# Antibody Fv design against a Pseudomonas turukhanskensis FecR N-terminal domain-containing protein

Target sequence: MAMNERDPANNSVIKKAAYWVLRLHEEDCGVAERQAFAVWVQTNPEHAFEYAKMLEIWDQSERLPAVMKQRL

Starting Fv (heavy chain H: and light chain L:, each numbered sequentially): VH: EVQLVQSGAEVKKPGESLKISCKGSGYSLLYSFIGWVRQMPGKGLEWMGVIYPNKSLTRYSPSFQGQVTISADKSISTAYLQWSSLKASDTAMYYCARLELTLYDGILELGLDVWGKGTTVTVSS VL: QSVLTQPPSASGTPGQRVTISCSGSSSKFGKSSIYWYQQLPGTAPKLFIYRNNERPSGVPDRFSGSKSGTSASLAISGLRSEDEADYYCAASDISRMGVVFGTGTKVTVL

Modelled complex:
């Protein structure tokens, strides 16, 4: 029943999605990193869906005070 | 040529179930994102949701979550939009369209580059 | 609150230039590219502009798009009777893997 949560490949995609949501919101994210994101998100439609889910979570956290999400 | 072929017009009564279809012509839908769009008579376009048919991955617009079911049958390259209990307010044109994901400078973009001709659904007593 | 606002109608005589505005209130609108769809009477929508100002093959160059800040517009130069249609702007809603449509503008050729 918890096979998906213990699946190393699924955990890796979720971690990558979280990484990319965080990284892409940093002001110092450069062209090379944006290129790496492009490759990753287009490799597998599951990557796009997991990124979308994580972005939704991020967007909900944007209701926190601006000082918590401002300038790096 | 890539085409999306939608099932024919439907005339139904309130409370009845309905499943309409969208099939790729000249290619397989399995590796495409397929979206559904509603247009009520005389009204604008409303996004309903998307499916990736190969793995039945779905996401819905909040207005349609729990109101319809988007599904696919990968053995026949077909996506579906389904109601368990139709209402008169479901009277509308329903389009399927291919949702193309592209990137520019690390920003994801989504566009609807191929549209079906639509399925008219009329729900009346 | 994800609504793209367009004027309900616009009109012109043949040969005139008609512009249609599209505006959003979300901070995400400022980063998102705007797409435009033409819907001729009784037909399915057709992609007319992508990435703010790009035209798919087969779309005449008298159609042009632009975006500045929270506002985008579609311009139709040299208006023709066949341009009479509904026009919708749209933006990407990545968190939903979907599209947000504008309210639509009916263009009438007088």
């Amino acid at each position: 029943m918890a096979m998906n949560e213990r699946d190393p490949a699924n955990n890796s995609v979720i971690k990558k999605a979280a990484y990319w949501v965080l990284r892409l919101h940093e002001e110092d994210c450069g062209v090379a990193e944006r290129q790496a994101f492009a490759v990753w998100v287009q490799t597998n439609p599951e990557h796009a869906f997991e990124y979308a889910k994580m972005l939704e979570i991020w967007d909900q956290s944007e209701r926190l005070p601006a000082v918590m999400k401002q300038r790096l | 040529e890539v085409q999306l072929v939608q099932s024919g017009a439907e005339v139904k009564k309130p409370g009845e179930s309905l499943k309409i279809s969208c099939k790729g012509s000249g290619y397989s839908l399995l590796y495409s994102f397929i979206g559904w769009v509603r247009q009520m008579p005389g009204k604008g376009l409303e996004w309903m949701g998307v499916i990736y048919p190969n793995k039945s991955l779905t996401r819905y617009s909040p207005s349609f979550q729990g109101q319809v079911t988007i599904s696919a049958d990968k053995s026949i390259s077909t996506a579906y939009l389904q109601w368990s209990s139709l209402k008169a307010s479901d009277t509308a044109m329903y389009y399927c369209a291919r949702l193309e994901l592209t990137l520019y400078d690390g920003i994801l973009e989504l566009g609807l580059d191929v549209w079906g001709k639509g399925t008219t659904v009329t729900v009346s007593s | 609150q994800s609504v793209l606002t367009q004027p309900p109608s616009a009109s012109g005589t043949p040969g005139q230039r008609v512009t249609i505005s599209c505006s959003g209130s979300s901070s995400k609108f400022g980063k998102s590219s705007i797409y435009w769809y033409q819907q001729l009477p009784g037909t399915a929508p057709k992609l007319f502009i992508y990435r703010n100002n790009e035209r798919p093959s087969g779309v005449p160059d008298r159609f042009s798009g632009s975006k500045s800040g929270t506002s985008a517009s579609l311009a139709i130069s040299g208006l023709r009777s066949e341009d009479e249609a509904d026009y919708y702007c749209a933006a990407s809603d990545i968190s939903r893997m979907g599209v947000v449509f504008g309210t639509g503008t009916k263009v009438t050729v007088l």

All structures and binding effects described here are computed, not measured.

## H:E100Q

H:E100, in CDR-H3, has no steady contact with the target. Once H:E100Q is introduced, the predicted interaction strengthens. The glutamine makes no steady contact either, so the contacts do not explain the gain, though removing a negative charge may help the loop settle. This variant becomes the current lead.

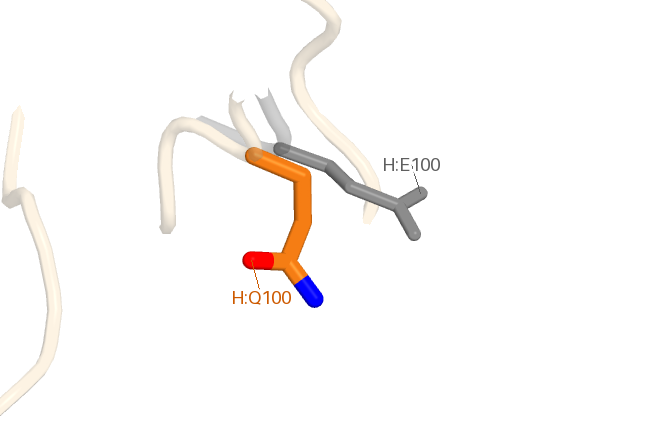
Close-up of H:E100Q, with the old side chain gray and the new one orange; target residues, blue in these views, are too distant to appear here. Dashes in these pictures mark polar contacts in a single prediction; the text counts only contacts that most of the models share.

## L:S95I

L:S95, in CDR-L3, rests against target L55 and E56. L:S95I modifies the binder at this spot, and its predicted affinity holds steady. Isoleucine keeps both contacts and reaches target D59, but neighboring L:R96 loses its salt bridge to target E56. The gain and loss may cancel, and serine stays.

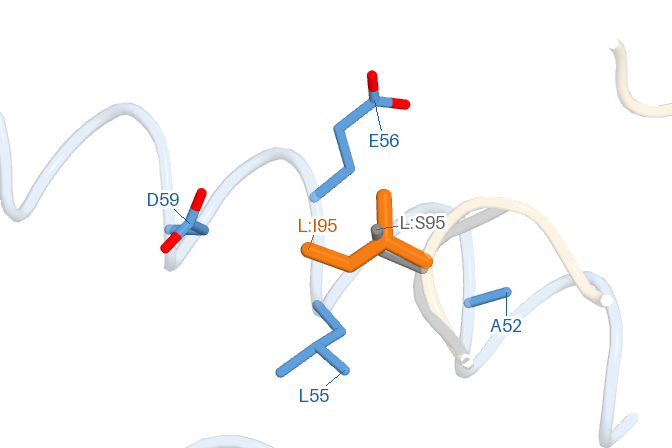
L:S95I beside target A52, L55, E56 and D59.

## H:Y52L

H:Y52, in CDR-H2, lies against target P45 and F49. In the H:Y52L variant, modelled binding is about as strong as in the current lead. Leucine covers the same two residues, and H:L103 picks up target V41. Nonpolar bulk seems sufficient here without an aromatic ring. The lead is unchanged.

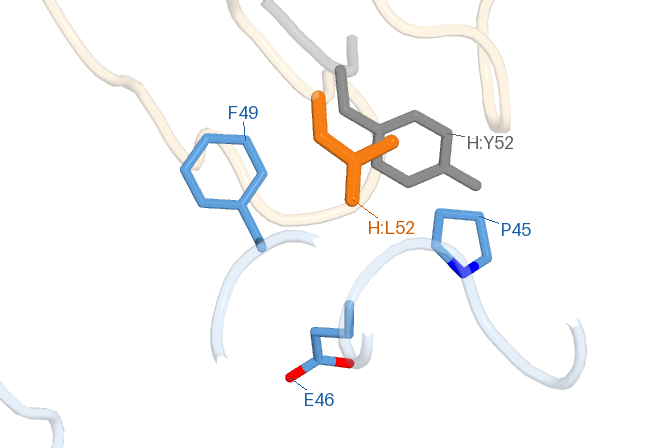
H:Y52L with target P45, E46 and F49.

## H:T58A

H:T58, in CDR-H2, only grazes target F49. If H:T58A is made, binding is predicted to be poorer. Alanine grazes F49 too, so the contacts offer no explanation. Threonine favors extended backbone and may support the strand carrying H:L57 and H:R59. It is retained.

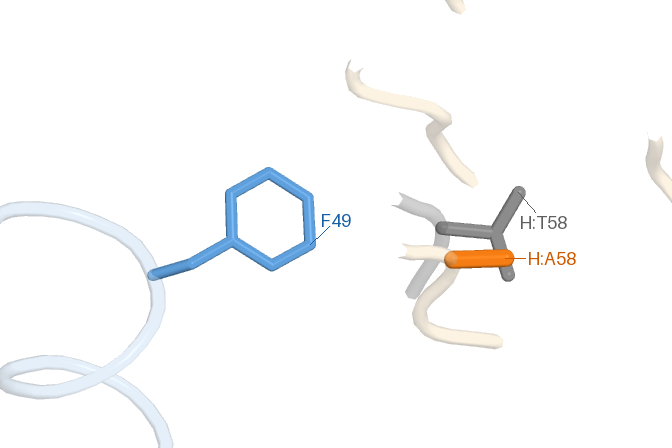
H:T58A near target F49.

## H:L57W

H:L57, in CDR-H2, touches target E46 and F49. Swap in H:L57W and the Fv ends up a weaker predicted binder. Tryptophan meets the same two residues and gains no steady partner. Its large, rigid ring may simply fit less comfortably, and leucine stays.

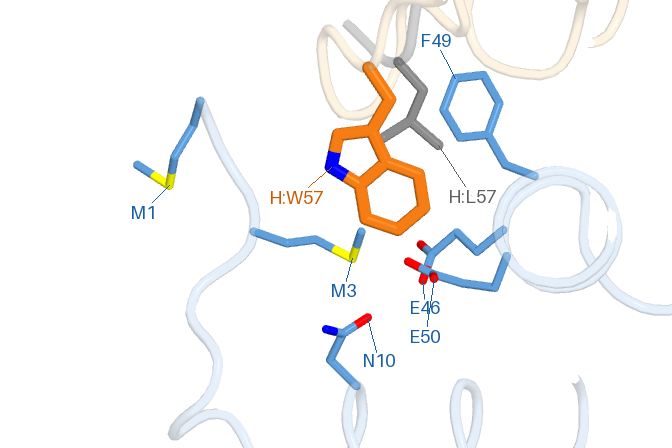
H:L57W with nearby target residues, including E46, F49 and E50.

## L:M97Y

In the current lead, L:M97 of CDR-L3 sits against target A48, F49 and A52. Once L:M97Y is introduced, the computed interaction is essentially unaltered. Tyrosine keeps all three contacts, while L:I94 loses target Y51. The small alanines probably leave room for a ring without rewarding it. Methionine is kept.

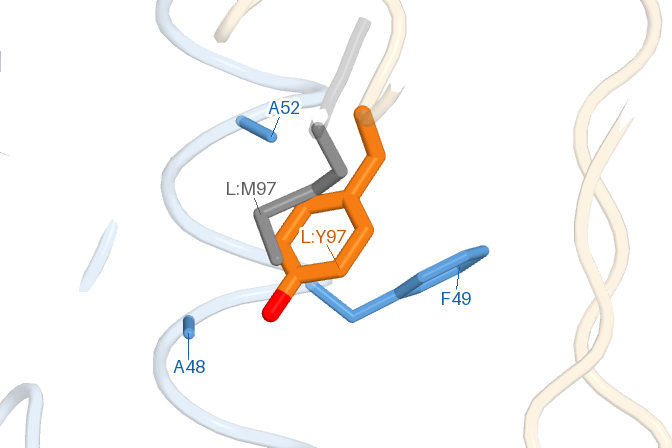
L:M97Y against target A48, F49 and A52.

## H:L103V

H:L103, in CDR-H3, contacts target F37, A38 and Q42. With H:L103V shortening this side chain, predicted affinity rises. Valine holds the same partners, and H:D105 now forms a salt bridge with target R34. The smaller residue plausibly lets the loop sit where that charge pair can form. The current lead now carries H:E100Q + H:L103V.

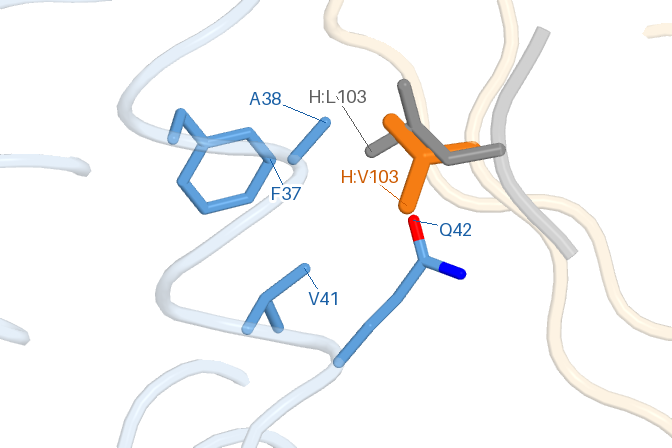
H:L103V with target F37, A38, V41 and Q42.

## L:M97Y with H:V103 in place

In the updated lead, L:M97 still touches target A48, F49 and A52. In this L:M97Y variant, predicted binding again matches the current lead. Tyrosine contacts only the alanines, and H:V50 and H:Y52 also lose target F49. Target E46 loses its contact with H:L57 but gains one with H:Y52. The ring appears to reshuffle packing without net benefit, so methionine remains.

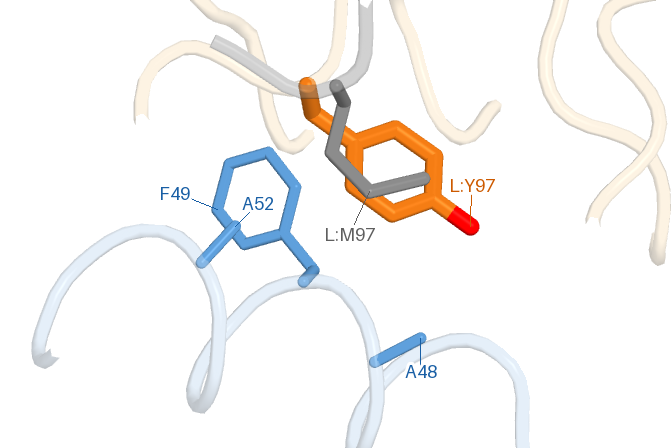
L:M97Y in the updated lead, with target A48, F49 and A52.

## L:S27D

L:S27, in CDR-L1, makes no lasting target contact. If L:S27D is made, binding is expected to be comparable. Aspartate finds no partner either, which suggests that this position lies outside the working interface. The replacement is not carried forward.

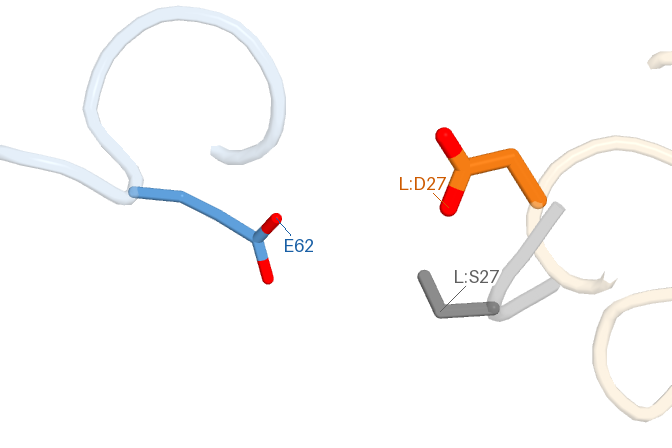
L:S27D with target E62 nearby.

## H:R59Y

H:R59, in CDR-H2, lies along target F49 and K53 and forms a salt bridge with target E56. Swap in H:R59Y and the modelled Fv binds more weakly. Tyrosine touches target F49, A52, K53 and E56, and hydrogen-bonds to E56. Broader contact apparently cannot make up for losing a positive charge opposite this glutamate. Arginine stays.

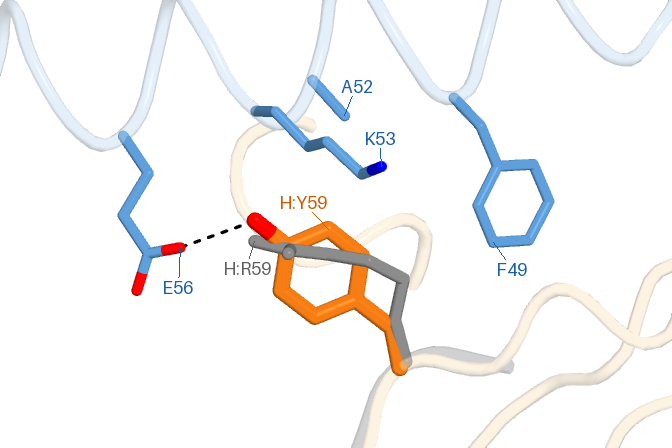
H:R59Y with target F49, A52, K53 and E56.

## L:K28R

L:K28, in CDR-L1, forms a salt bridge with target D59. Once L:K28R is introduced, the predicted interaction persists at about the same strength. Arginine makes the same bridge, so the charge probably matters more than the shape of the group carrying it. The lead keeps lysine.

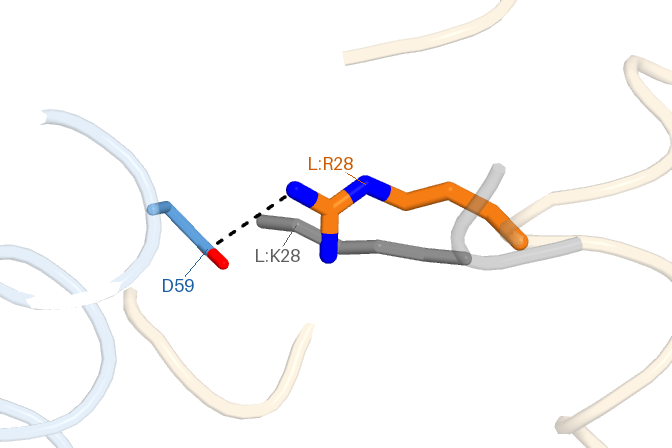
L:K28R opposite target D59.

## H:F33Y

H:F33, in CDR-H1, presses against target P45 and F49. H:F33Y adds a hydroxyl to the ring, and computed affinity rises. Tyrosine keeps both contacts, H:K55 and H:L57 now reach target P45, and H:Y52 loses target F49. No steady hydrogen bond to the target appears, so the benefit may come from closer packing around the proline. The current lead becomes H:F33Y + H:E100Q + H:L103V.

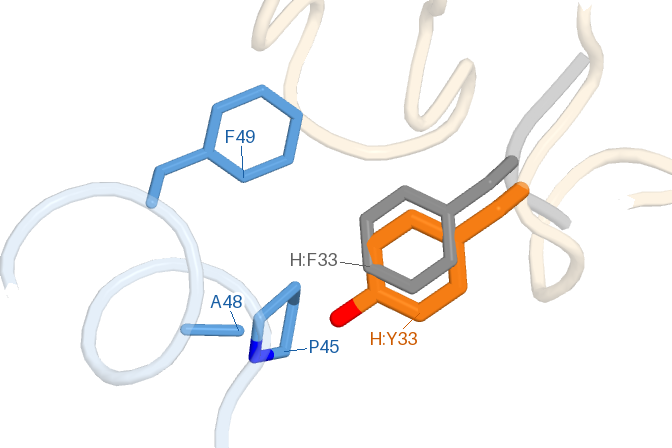
H:F33Y with target P45, A48 and F49.

## H:V50I

H:V50, in CDR-H2, contacts target F49. In the H:V50I variant, predicted binding is on a par with the current lead. Isoleucine keeps that contact, while H:R59 loses target K53. A slightly larger branched side chain seems to be tolerated without adding anything, and valine stays.

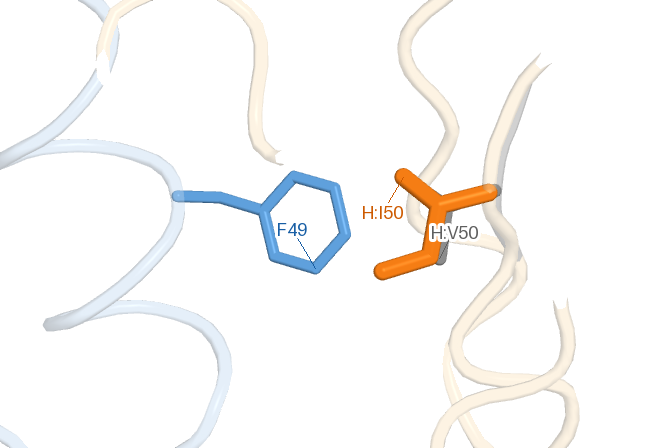
H:V50I next to target F49.

## H:G106Y

H:G106, in CDR-H3, brushes target L24, R34 and F37. If H:G106Y is made, predicted binding is poorer. Tyrosine settles against R34, but H:V103 loses target F37. The ring may push the loop away from the helix, or the backbone may need glycine's flexibility. Glycine is retained.

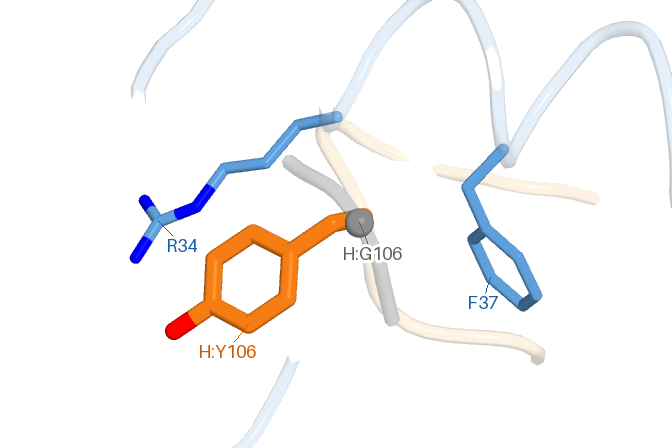
H:G106Y with target R34 and F37.

## H:L29I

H:L29, in CDR-H1, has no steady target contact. Swap in H:L29I and the result is a weaker predicted binder. Isoleucine makes no steady contact either, but the surroundings shift. H:Y33 gains a hydrogen bond to the backbone of target P45, and H:Y52 gains target E46 and F49. Meanwhile H:K55 and H:L57 leave P45, and H:K55 no longer packs against E46. The different branching may reshape CDR-H1 and disturb CDR-H2 beside it. Leucine stays.

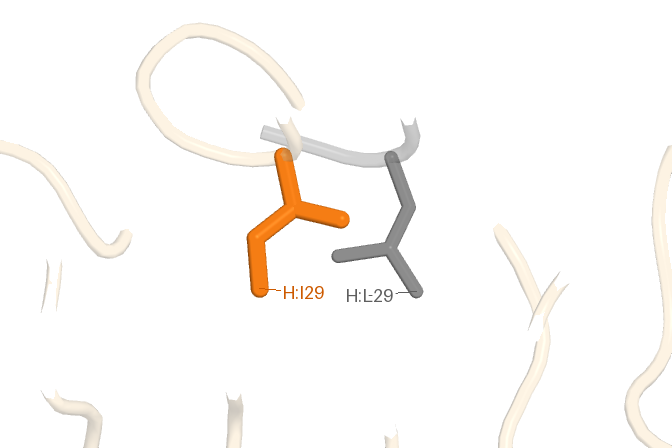
H:L29I, with no target residue close enough to be drawn.

## H:V50M

H:V50 still rests against target F49. Once H:V50M is introduced, the modelled interaction weakens. Methionine keeps F49, but H:K55 and H:L57 lose target P45, and L:M97 loses target A48. Since isoleucine is tolerated, the longer, unbranched chain may be what unsettles these neighbors. The lead is unchanged.

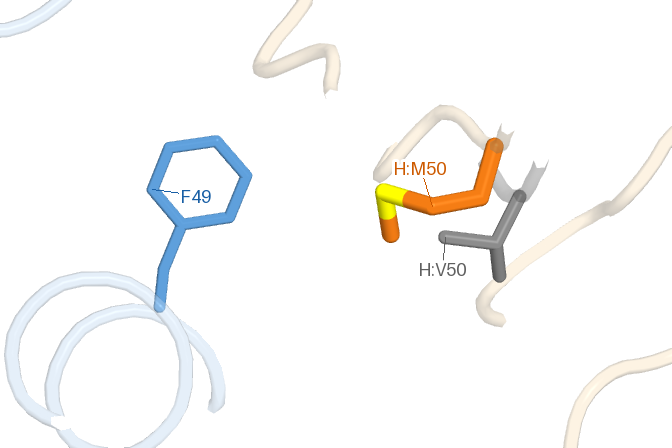
H:V50M next to target F49.

## Final design

The best design overall is H:F33Y + H:E100Q + H:L103V. It is predicted to bind far better than the starting Fv, and its interface is modelled with confidence.

Final sequences: VH: EVQLVQSGAEVKKPGESLKISCKGSGYSLLYSYIGWVRQMPGKGLEWMGVIYPNKSLTRYSPSFQGQVTISADKSISTAYLQWSSLKASDTAMYYCARLQLTVYDGILELGLDVWGKGTTVTVSS VL: QSVLTQPPSASGTPGQRVTISCSGSSSKFGKSSIYWYQQLPGTAPKLFIYRNNERPSGVPDRFSGSKSGTSASLAISGLRSEDEADYYCAASDISRMGVVFGTGTKVTVL

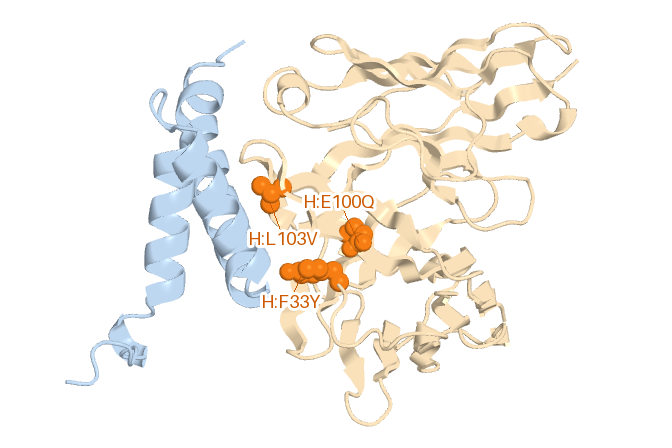
The whole final complex, with the target pale blue, the binder pale orange and the side chains that differ from the start shown as orange spheres.

## What the target wants from a binder

The predictions favor close nonpolar packing around target P45 and F49, shared among H:Y33, H:V50, H:Y52, H:L57 and L:M97. Tyrosine is preferred to phenylalanine at H:33, and H:50 suits a compact branched residue. H:52 also accepts leucine, and L:97 accepts tyrosine. Alongside this patch, H:V103 and H:L108 cover target F37, while H:L108 and L:I94 meet target Y51. Valine is favored over leucine at H:103.

Complementary charges surround this core in the model: H:K55 with target E46, H:R59 and L:R96 with target E56, lysine or arginine at L:28 with target D59, and H:D105 with target R34. Away from direct contact, the predictions prefer glutamine to glutamate at H:100.

They disfavor bulky rings at H:57 and H:106, methionine at H:50, and trading the charge at H:59 for tyrosine's wider contact. They also favor keeping H:L29 and H:T58, where even modest replacements cost predicted affinity despite little or no contact with the target.